Student: The target is an acylphosphatase from a Candidatus Woesearchaeota archaeon: MHGLWSKAQCKDADMIALSIIIKGRVQGVHYRRFAKQLADRLGLKGWIRNLENGDVEVLVQGARYKLEIFSEGLRKGPPNSRIDSIEIKKVKEDDFSGFSIIEQT

The starting minibinder is: QDRIVEVTFPLAFRDEDGDGPAALREREYTIRARKSELLEEFRMMMSIAREFFGGDFRAAERSFEEALRAAEAQ

Backbone model:
Amino acid sequence: MHGLWSKAQCKDADMIALSIIIKGRVQGVHYRRFAKQLADRLGLKGWIRNLENGDVEVLVQGARYKLEIFSEGLRKGPPNSRIDSIEIKKVKEDDFSGFSIIEQT
Amino acid sequence: QDRIVEVTFPLAFRDEDGDGPAALREREYTIRARKSELLEEFRMMMSIAREFFGGDFRAAERSFEEALRAAEAQ
Repeated sequence: MHGLWSKAQCKDADMIALSIIIKGRVQGVHYRRFAKQLADRLGLKGWIRNLENGDVEVLVQGARYKLEIFSEGLRKGPPNSRIDSIEIKKVKEDDFSGFSIIEQT
Repeated sequence: QDRIVEVTFPLAFRDEDGDGPAALREREYTIRARKSELLEEFRMMMSIAREFFGGDFRAAERSFEEALRAAEAQ
């Protein structure tokens, strides 16, 4: 997974960051694990967490084309999930070392 | 010359049960990478697409091969 991206040979690509809110039956269905597996395969950085209102929040950063595939994965979701809506906003980039599941406090 | 190139290819993603017109879910994706790494990037993307979405990506592969040939001719 790491050879192409770990060498920073793709640093000239347009790196963007997205804040994503997913509504639906998305907690308690392994949604965050599904998203992390996909993000790790794509070499994306950021985090995912459950919100108290039942939604899932993602901050994700990487090359635009990879984020487009990631977003399609979020729309599909794992088995037993139901995605009602996805809201996406472009946000400022930050430094991340990987993609993490964050537990709500 | 190992310059940065862009290659555009279509990918079709299936809605869940296909309730709407399934043929309208095709989208174009552009890989931007060094010419020497372009094929590996594409193969990684296709491996991920098959694993997480399933389906038939032969049209995307043909489109990519054509675009790669054109990019190498420059």

Tutor: Every structure and binding outcome here comes from computed prediction, not measurement.

Student: In the binder's second strand, Thr30 only grazes the target's Tyr65. How would you characterise the outcome of p.Thr30Asp?

Tutor: Predicted binding is essentially unchanged. Asp30 brushes the target's Arg64 and Tyr65, probably too lightly for its charge to matter. The starting design remains the current lead.

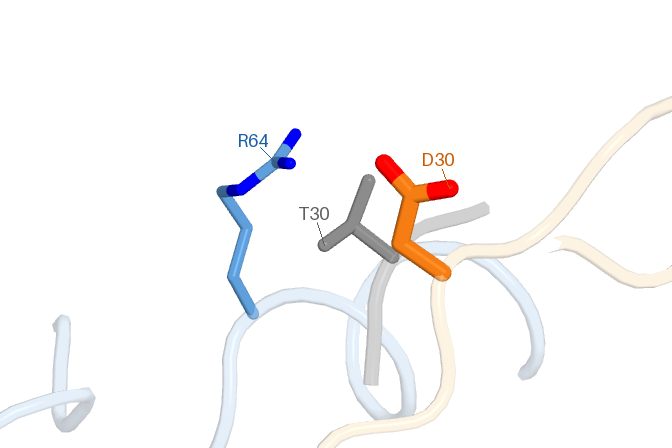
The p.Thr30Asp swap near the target's Arg64, with the old side chain gray, the new one orange and target residues blue. Here and below, any dashes link polar atoms that lie close in one sampled model; the text goes by what most predictions agree on, which may be fewer bonds.

Student: Ile48, in the binder's first helix, rests against the target's Arg41 and Leu42. Is the p.Ile48Lys variant a stronger binder than the current lead?

Tutor: No, it is predicted to be far weaker, with no reliable placement on the target. Lysine likely puts a positive charge beside that arginine while giving up hydrophobic packing.

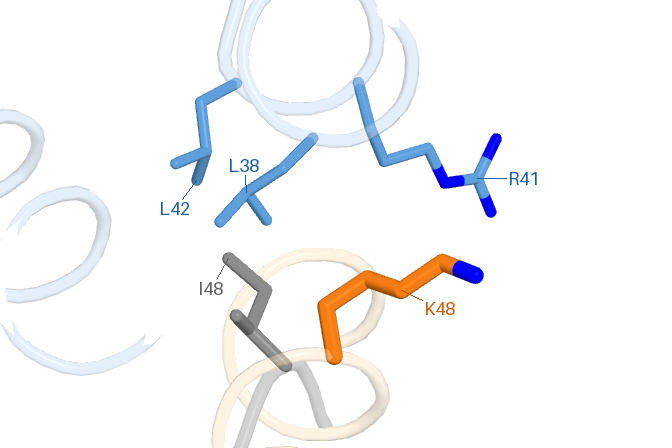
The p.Ile48Lys swap with the target's Leu38, Arg41 and Leu42.

Student: Glu41 of the same helix touches the target's Trp5, hydrogen-bonds to Tyr65 and forms a salt bridge with Lys66. Is binding impaired by p.Glu41Val?

Tutor: Yes, impaired in the prediction, and the binding arrangement becomes uncertain. Valine's side chain can make neither polar interaction, which plausibly explains the loss.

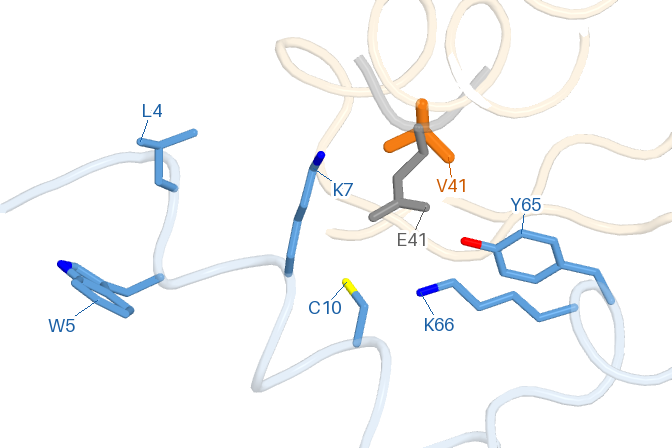
The p.Glu41Val swap with target residues including Trp5, Tyr65 and Lys66.

Student: The binder's Tyr29, in the second strand, lies against the target's Glu68 and Ile69. What happens to binding with p.Tyr29Asn?

Tutor: Predicted binding gets much weaker, and no trustworthy complex emerges. A short polar amide probably cannot cover Ile69 as the broad ring does.

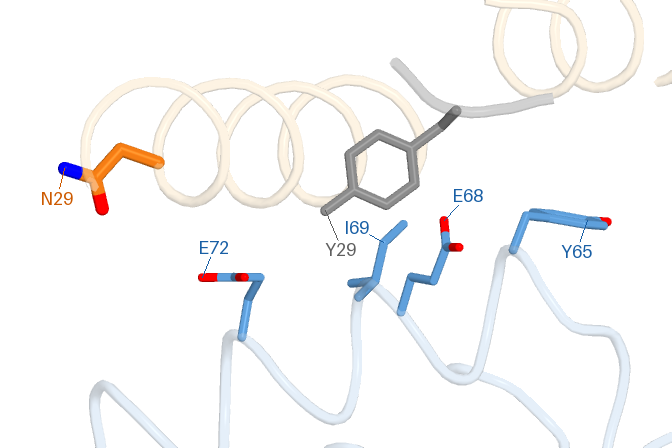
The p.Tyr29Asn variant laid onto the earlier pose, with the target's Tyr65, Glu68, Ile69 and Glu72.

Student: Does p.Tyr29Ser, replacing that same ring, cost us anything?

Tutor: Yes, a great deal of predicted binding is lost, again without a dependable placement. Serine keeps a hydroxyl but lacks the ring's reach and surface, suggesting that a hydroxyl alone is insufficient.

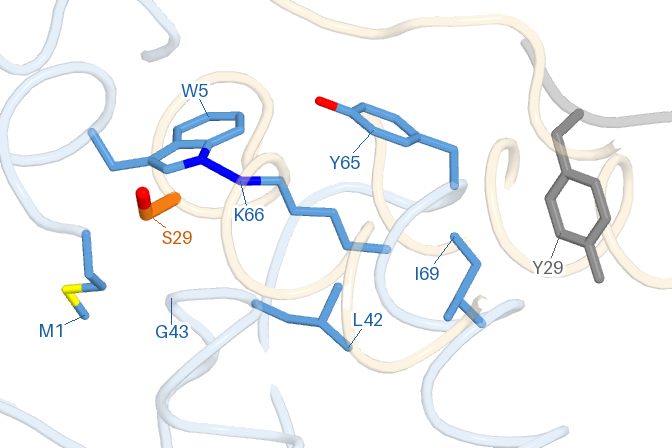
The p.Tyr29Ser variant laid onto the earlier pose, with target residues including Tyr65, Lys66 and Ile69.

Student: Back at the binder's Thr30, which skims the target's Tyr65, might p.Thr30Ser be expected to bind more poorly?

Tutor: No, modelled binding is similar. Ser30 keeps that faint contact, and the binder's Arg32 gains a salt bridge to the target's Asp14 without evident benefit. Position 30 seems peripheral, and the current lead stands.

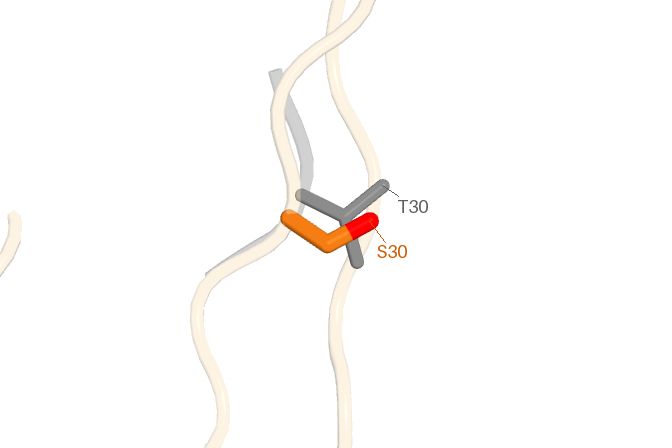
The p.Thr30Ser swap, with no target residue close enough to draw.

Student: Met45, in the binder's first helix, nestles against the target's Tyr65 and Ile69. How does p.Met45Ile fare?

Tutor: Predicted binding improves, and this becomes the current lead. Ile45 meets the same two residues, so the contacts alone don't explain the gain. A branched, less flexible side chain may fit this hydrophobic patch more snugly.

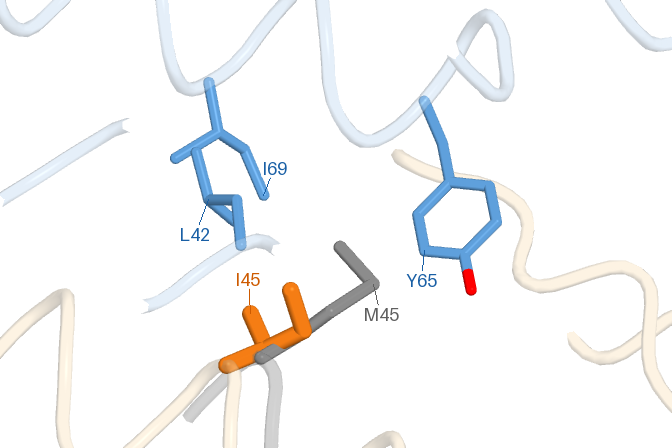
The p.Met45Ile swap with the target's Leu42, Tyr65 and Ile69.

Student: Further along that helix, Phe52 contacts the target's Phe34, Gln37 and Leu38. Does p.Phe52Tyr bind more strongly than the current lead?

Tutor: Yes, it is predicted to be stronger, so we carry it forward. Tyr52 keeps Phe34 and Leu38 but lets go of Gln37. The binder settles differently, bringing its Met44 against the target's Leu42. The benefit may come from that repositioning, since the added hydroxyl shows no hydrogen bond to the target.

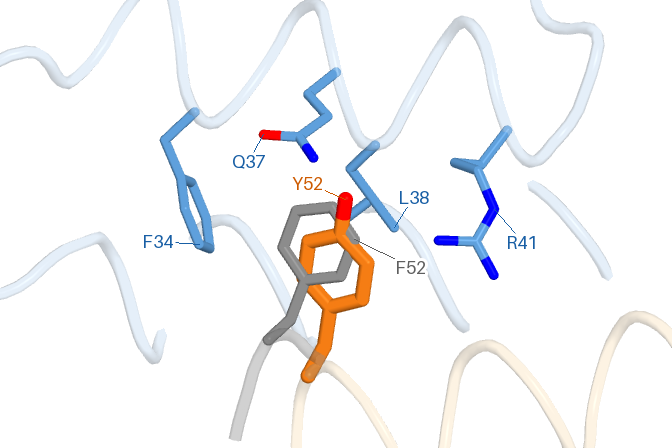
The p.Phe52Tyr swap with the target's Phe34, Gln37, Leu38 and Arg41.

Student: Leu11, in the binder's first strand, just reaches the target's Ile69. Does p.Leu11Met impair binding?

Tutor: No, predicted binding is preserved, and the current lead stays. Met11 is equally marginal, so either hydrophobic residue seems adequate. The binder's Met44 loses its packing with the target's Leu42, at no apparent cost.

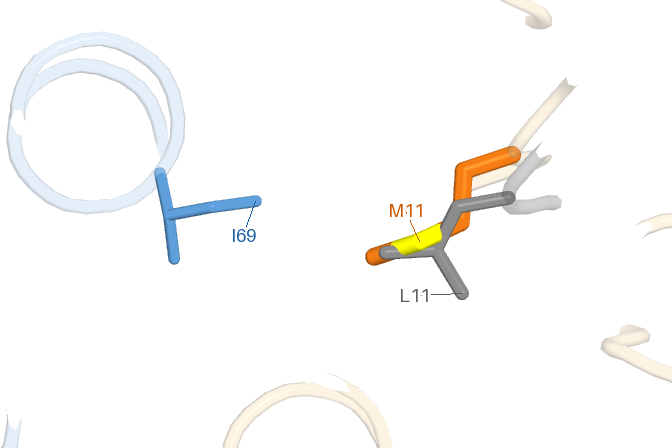
The p.Leu11Met swap beside the target's Ile69.

Student: In the current lead, that first-helix Met44 still leans on the target's Leu42. What if we go with p.Met44Leu?

Tutor: Binding improves in the prediction, and the swap joins the current lead. Leu44 only brushes the target's Arg41 and Lys66, so contacts offer little explanation. Leucine suits helices and is less flexible than methionine, which may steady this surface.

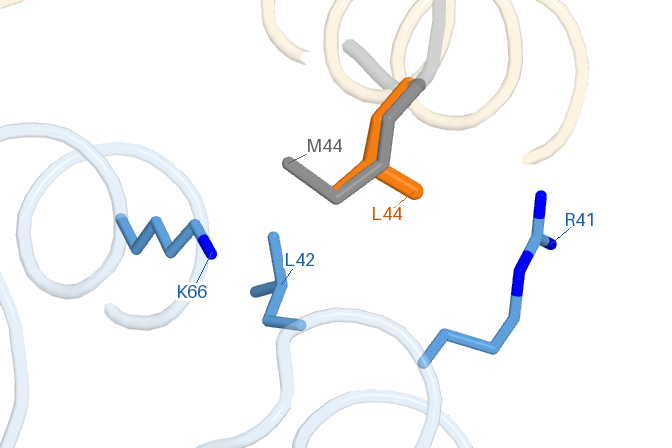
The p.Met44Leu swap with the target's Arg41, Leu42 and Lys66.

Student: The binder's Phe13, in the first strand, presses against the target's Ile69 and Glu72. Is there a binding cost to p.Phe13Leu?

Tutor: No, it gains predicted binding and becomes the current lead. Leu13 hardly reaches the target's Ile69, but the binder's Phe53 now packs there. The smaller residue may make room for that ring.

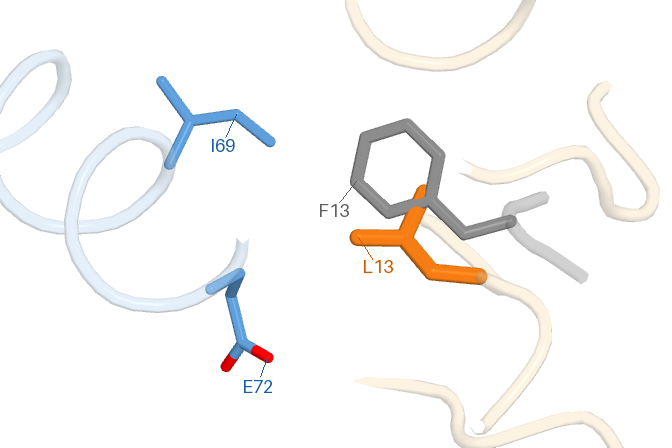
The p.Phe13Leu swap with the target's Ile69 and Glu72.

Student: Asp15 sits in a binder loop without lasting target contact. Should we expect poorer binding from p.Asp15Ser?

Tutor: No, computed binding is similar, so the swap isn't kept. Ser15 also stays clear of the target. The binder's Ile48 and Phe53 lose contact with the target's Leu38 and Ile69, respectively, which cautions against crediting either contact too heavily.

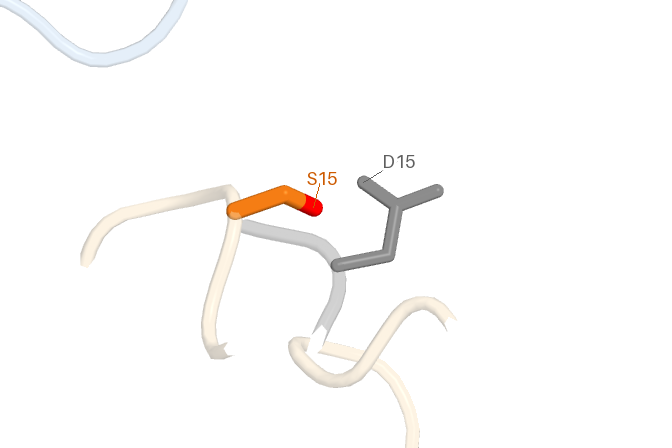
The p.Asp15Ser swap, with no target residue near enough to show.

Student: Glu51, in the binder's first helix, forms a salt bridge with the target's Arg41. How would you describe the outcome of p.Glu51Asp?

Tutor: Predicted binding is about the same, and the current lead holds. Asp51 keeps the bridge and also lies against the arginine. The binder's Leu44 and Tyr52 gain packing, while its Phe53 loses the target's Ile69. Either acidic side chain appears long enough.

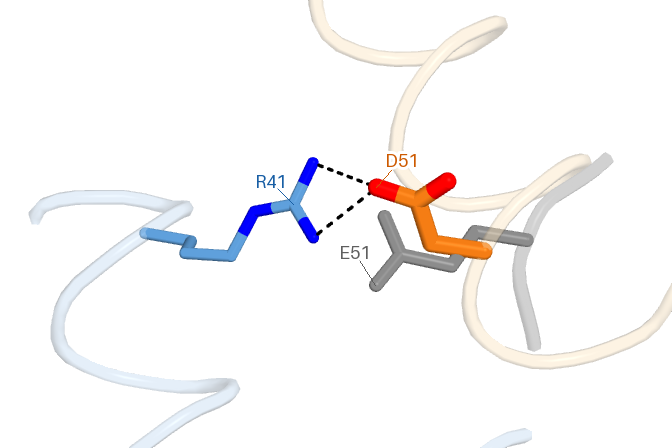
The p.Glu51Asp swap beside the target's Arg41.

Student: The binder's Leu44 lightly touches the target's Arg41, Leu42 and Lys66. Is p.Leu44Phe stronger than the current lead?

Tutor: No, it is predicted to be weaker. Phe44 engages those residues no better, while the binder's Ile48 loses the target's Leu38 and its Tyr52 loses Phe34. The bulky ring may disturb how the helix sits.

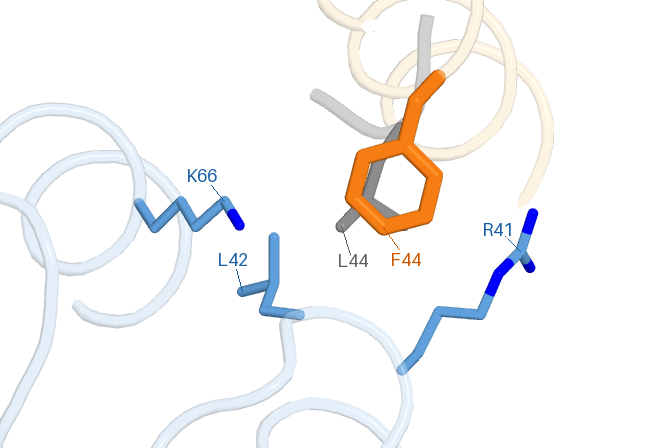
The p.Leu44Phe swap with the target's Arg41, Leu42 and Lys66.

Student: Glu16, in the binder's loop, skims the target's Arg75 and Lys76. Is binding impaired by p.Glu16Asp?

Tutor: No, it is preserved in the model, though the binder moves somewhat. Asp16 grazes only Lys76. These glancing contacts probably contribute little, and we keep the current lead.

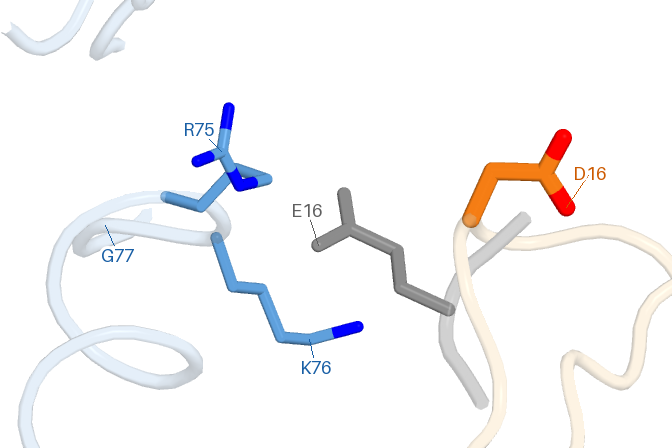
The p.Glu16Asp swap with the target's Arg75, Lys76 and Gly77.

Student: Ile31, in the binder's second strand, sits against the target's Tyr65. What happens with p.Ile31Lys?

Tutor: Predicted binding gets far weaker. Lys31 only brushes the target's Asp12 and Tyr65, and the binder repositions. Its Leu11 and Tyr29 move onto Tyr65, but it loses the salt bridge from its Arg27 to the target's Glu72, along with packing at the target's Ile69 and Leu38. A charged, flexible side chain is likely a poor partner for that ring.

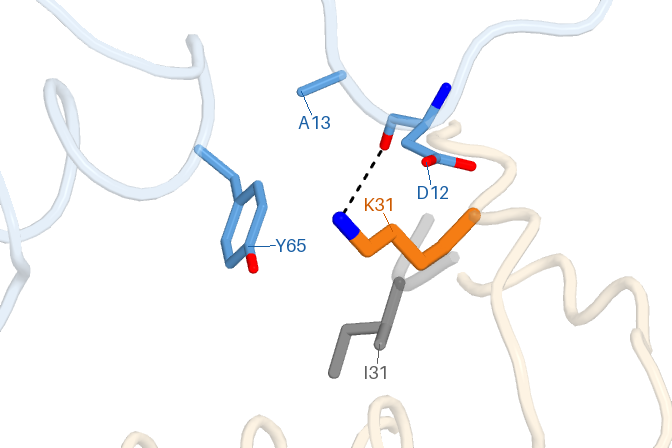
The p.Ile31Lys swap, with the old binder laid onto the new pose, near the target's Asp12, Ala13 and Tyr65.

Student: Phe53, in the binder's first helix, covers the target's Ile69, Glu72, Gly73 and Lys76. Does p.Phe53Arg cost us anything?

Tutor: Yes, predicted binding drops. Arg53 forms a salt bridge with Glu72 but abandons the other three. The binder shifts, gaining packing through its Leu13 and Leu44, while its Tyr29 leaves the target's Ile69. The charge pair apparently cannot replace a flat ring lying over the opening left by the target's glycine.

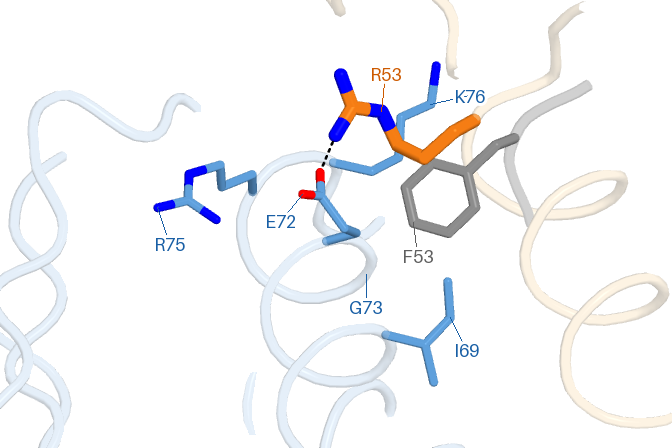
The p.Phe53Arg swap with target residues including Ile69, Glu72, Gly73 and Lys76.

Student: In the current lead, Tyr29 still lies against the target's Glu68 and Ile69. Might p.Tyr29Glu bind more poorly?

Tutor: Yes, far poorer binding is expected, and the placement is unreliable. As with asparagine and serine, losing the ring is the likely cause, perhaps compounded by repulsion from the target's Glu68.

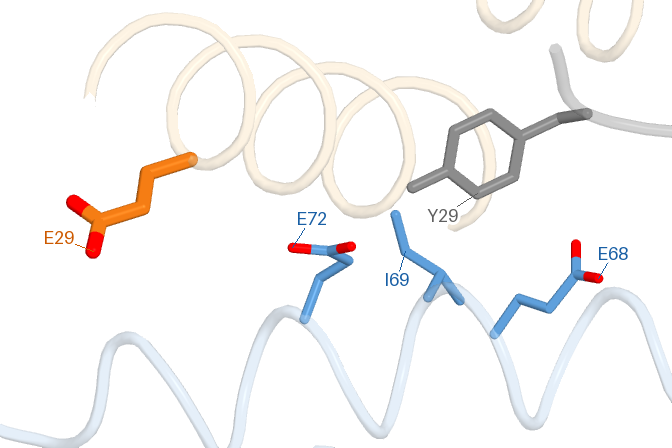
The p.Tyr29Glu variant laid onto the earlier pose, with the target's Glu68, Ile69 and Glu72.

Student: Which design comes out best overall?

Tutor: The one carrying p.Phe13Leu/p.Met44Leu/p.Met45Ile/p.Phe52Tyr, with a confidently modelled interface and far better predicted binding than the start: QDRIVEVTFPLALRDEDGDGPAALREREYTIRARKSELLEEFRLIMSIAREYFGGDFRAAERSFEEALRAAEAQ

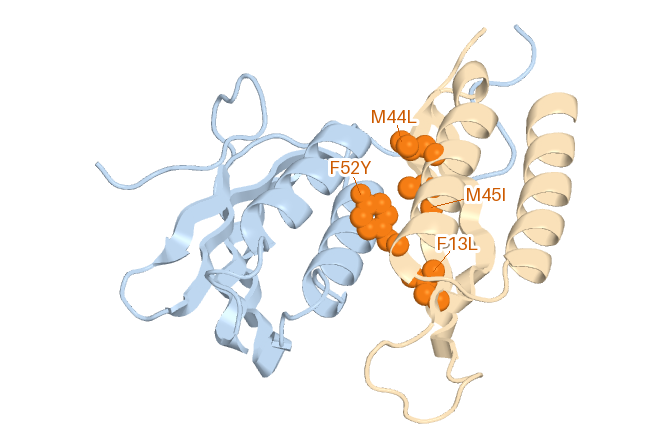
The whole final complex, with the target pale blue, the binder pale orange and the side chains that differ from the start as orange spheres.

Student: What does this target want from a binder?

Tutor: The predictions favor hydrophobic cover for two helical stretches of the target. Along the first, the binder's Ile48 meets Leu38, Arg41 and Leu42, while its Tyr52 meets Phe34 and Leu38. Along the second, the binder's Ile31 and Ile45 meet Tyr65, its Tyr29 covers Glu68 and Ile69, and its Phe53 spans Ile69, Glu72, Gly73 and Lys76.

They also favor complementary charges around that core. The binder's Glu41 pairs with the target's Lys66 and hydrogen-bonds to Tyr65. Either acid at binder position 51 pairs with the target's Arg41. The binder's Arg25 and Arg27 pair with the target's Glu72, though no variant tests them.

At binder positions 13 and 44, leucine is predicted to beat phenylalanine, so more bulk is not automatically useful. Positions 11, 15, 16 and 30 tolerate the modest swaps tried. The predictions argue against polar replacements for the binder's Tyr29, removing the acid from its Glu41, and positive charges at its hydrophobic positions 31, 48 and 53, even where a new salt bridge forms.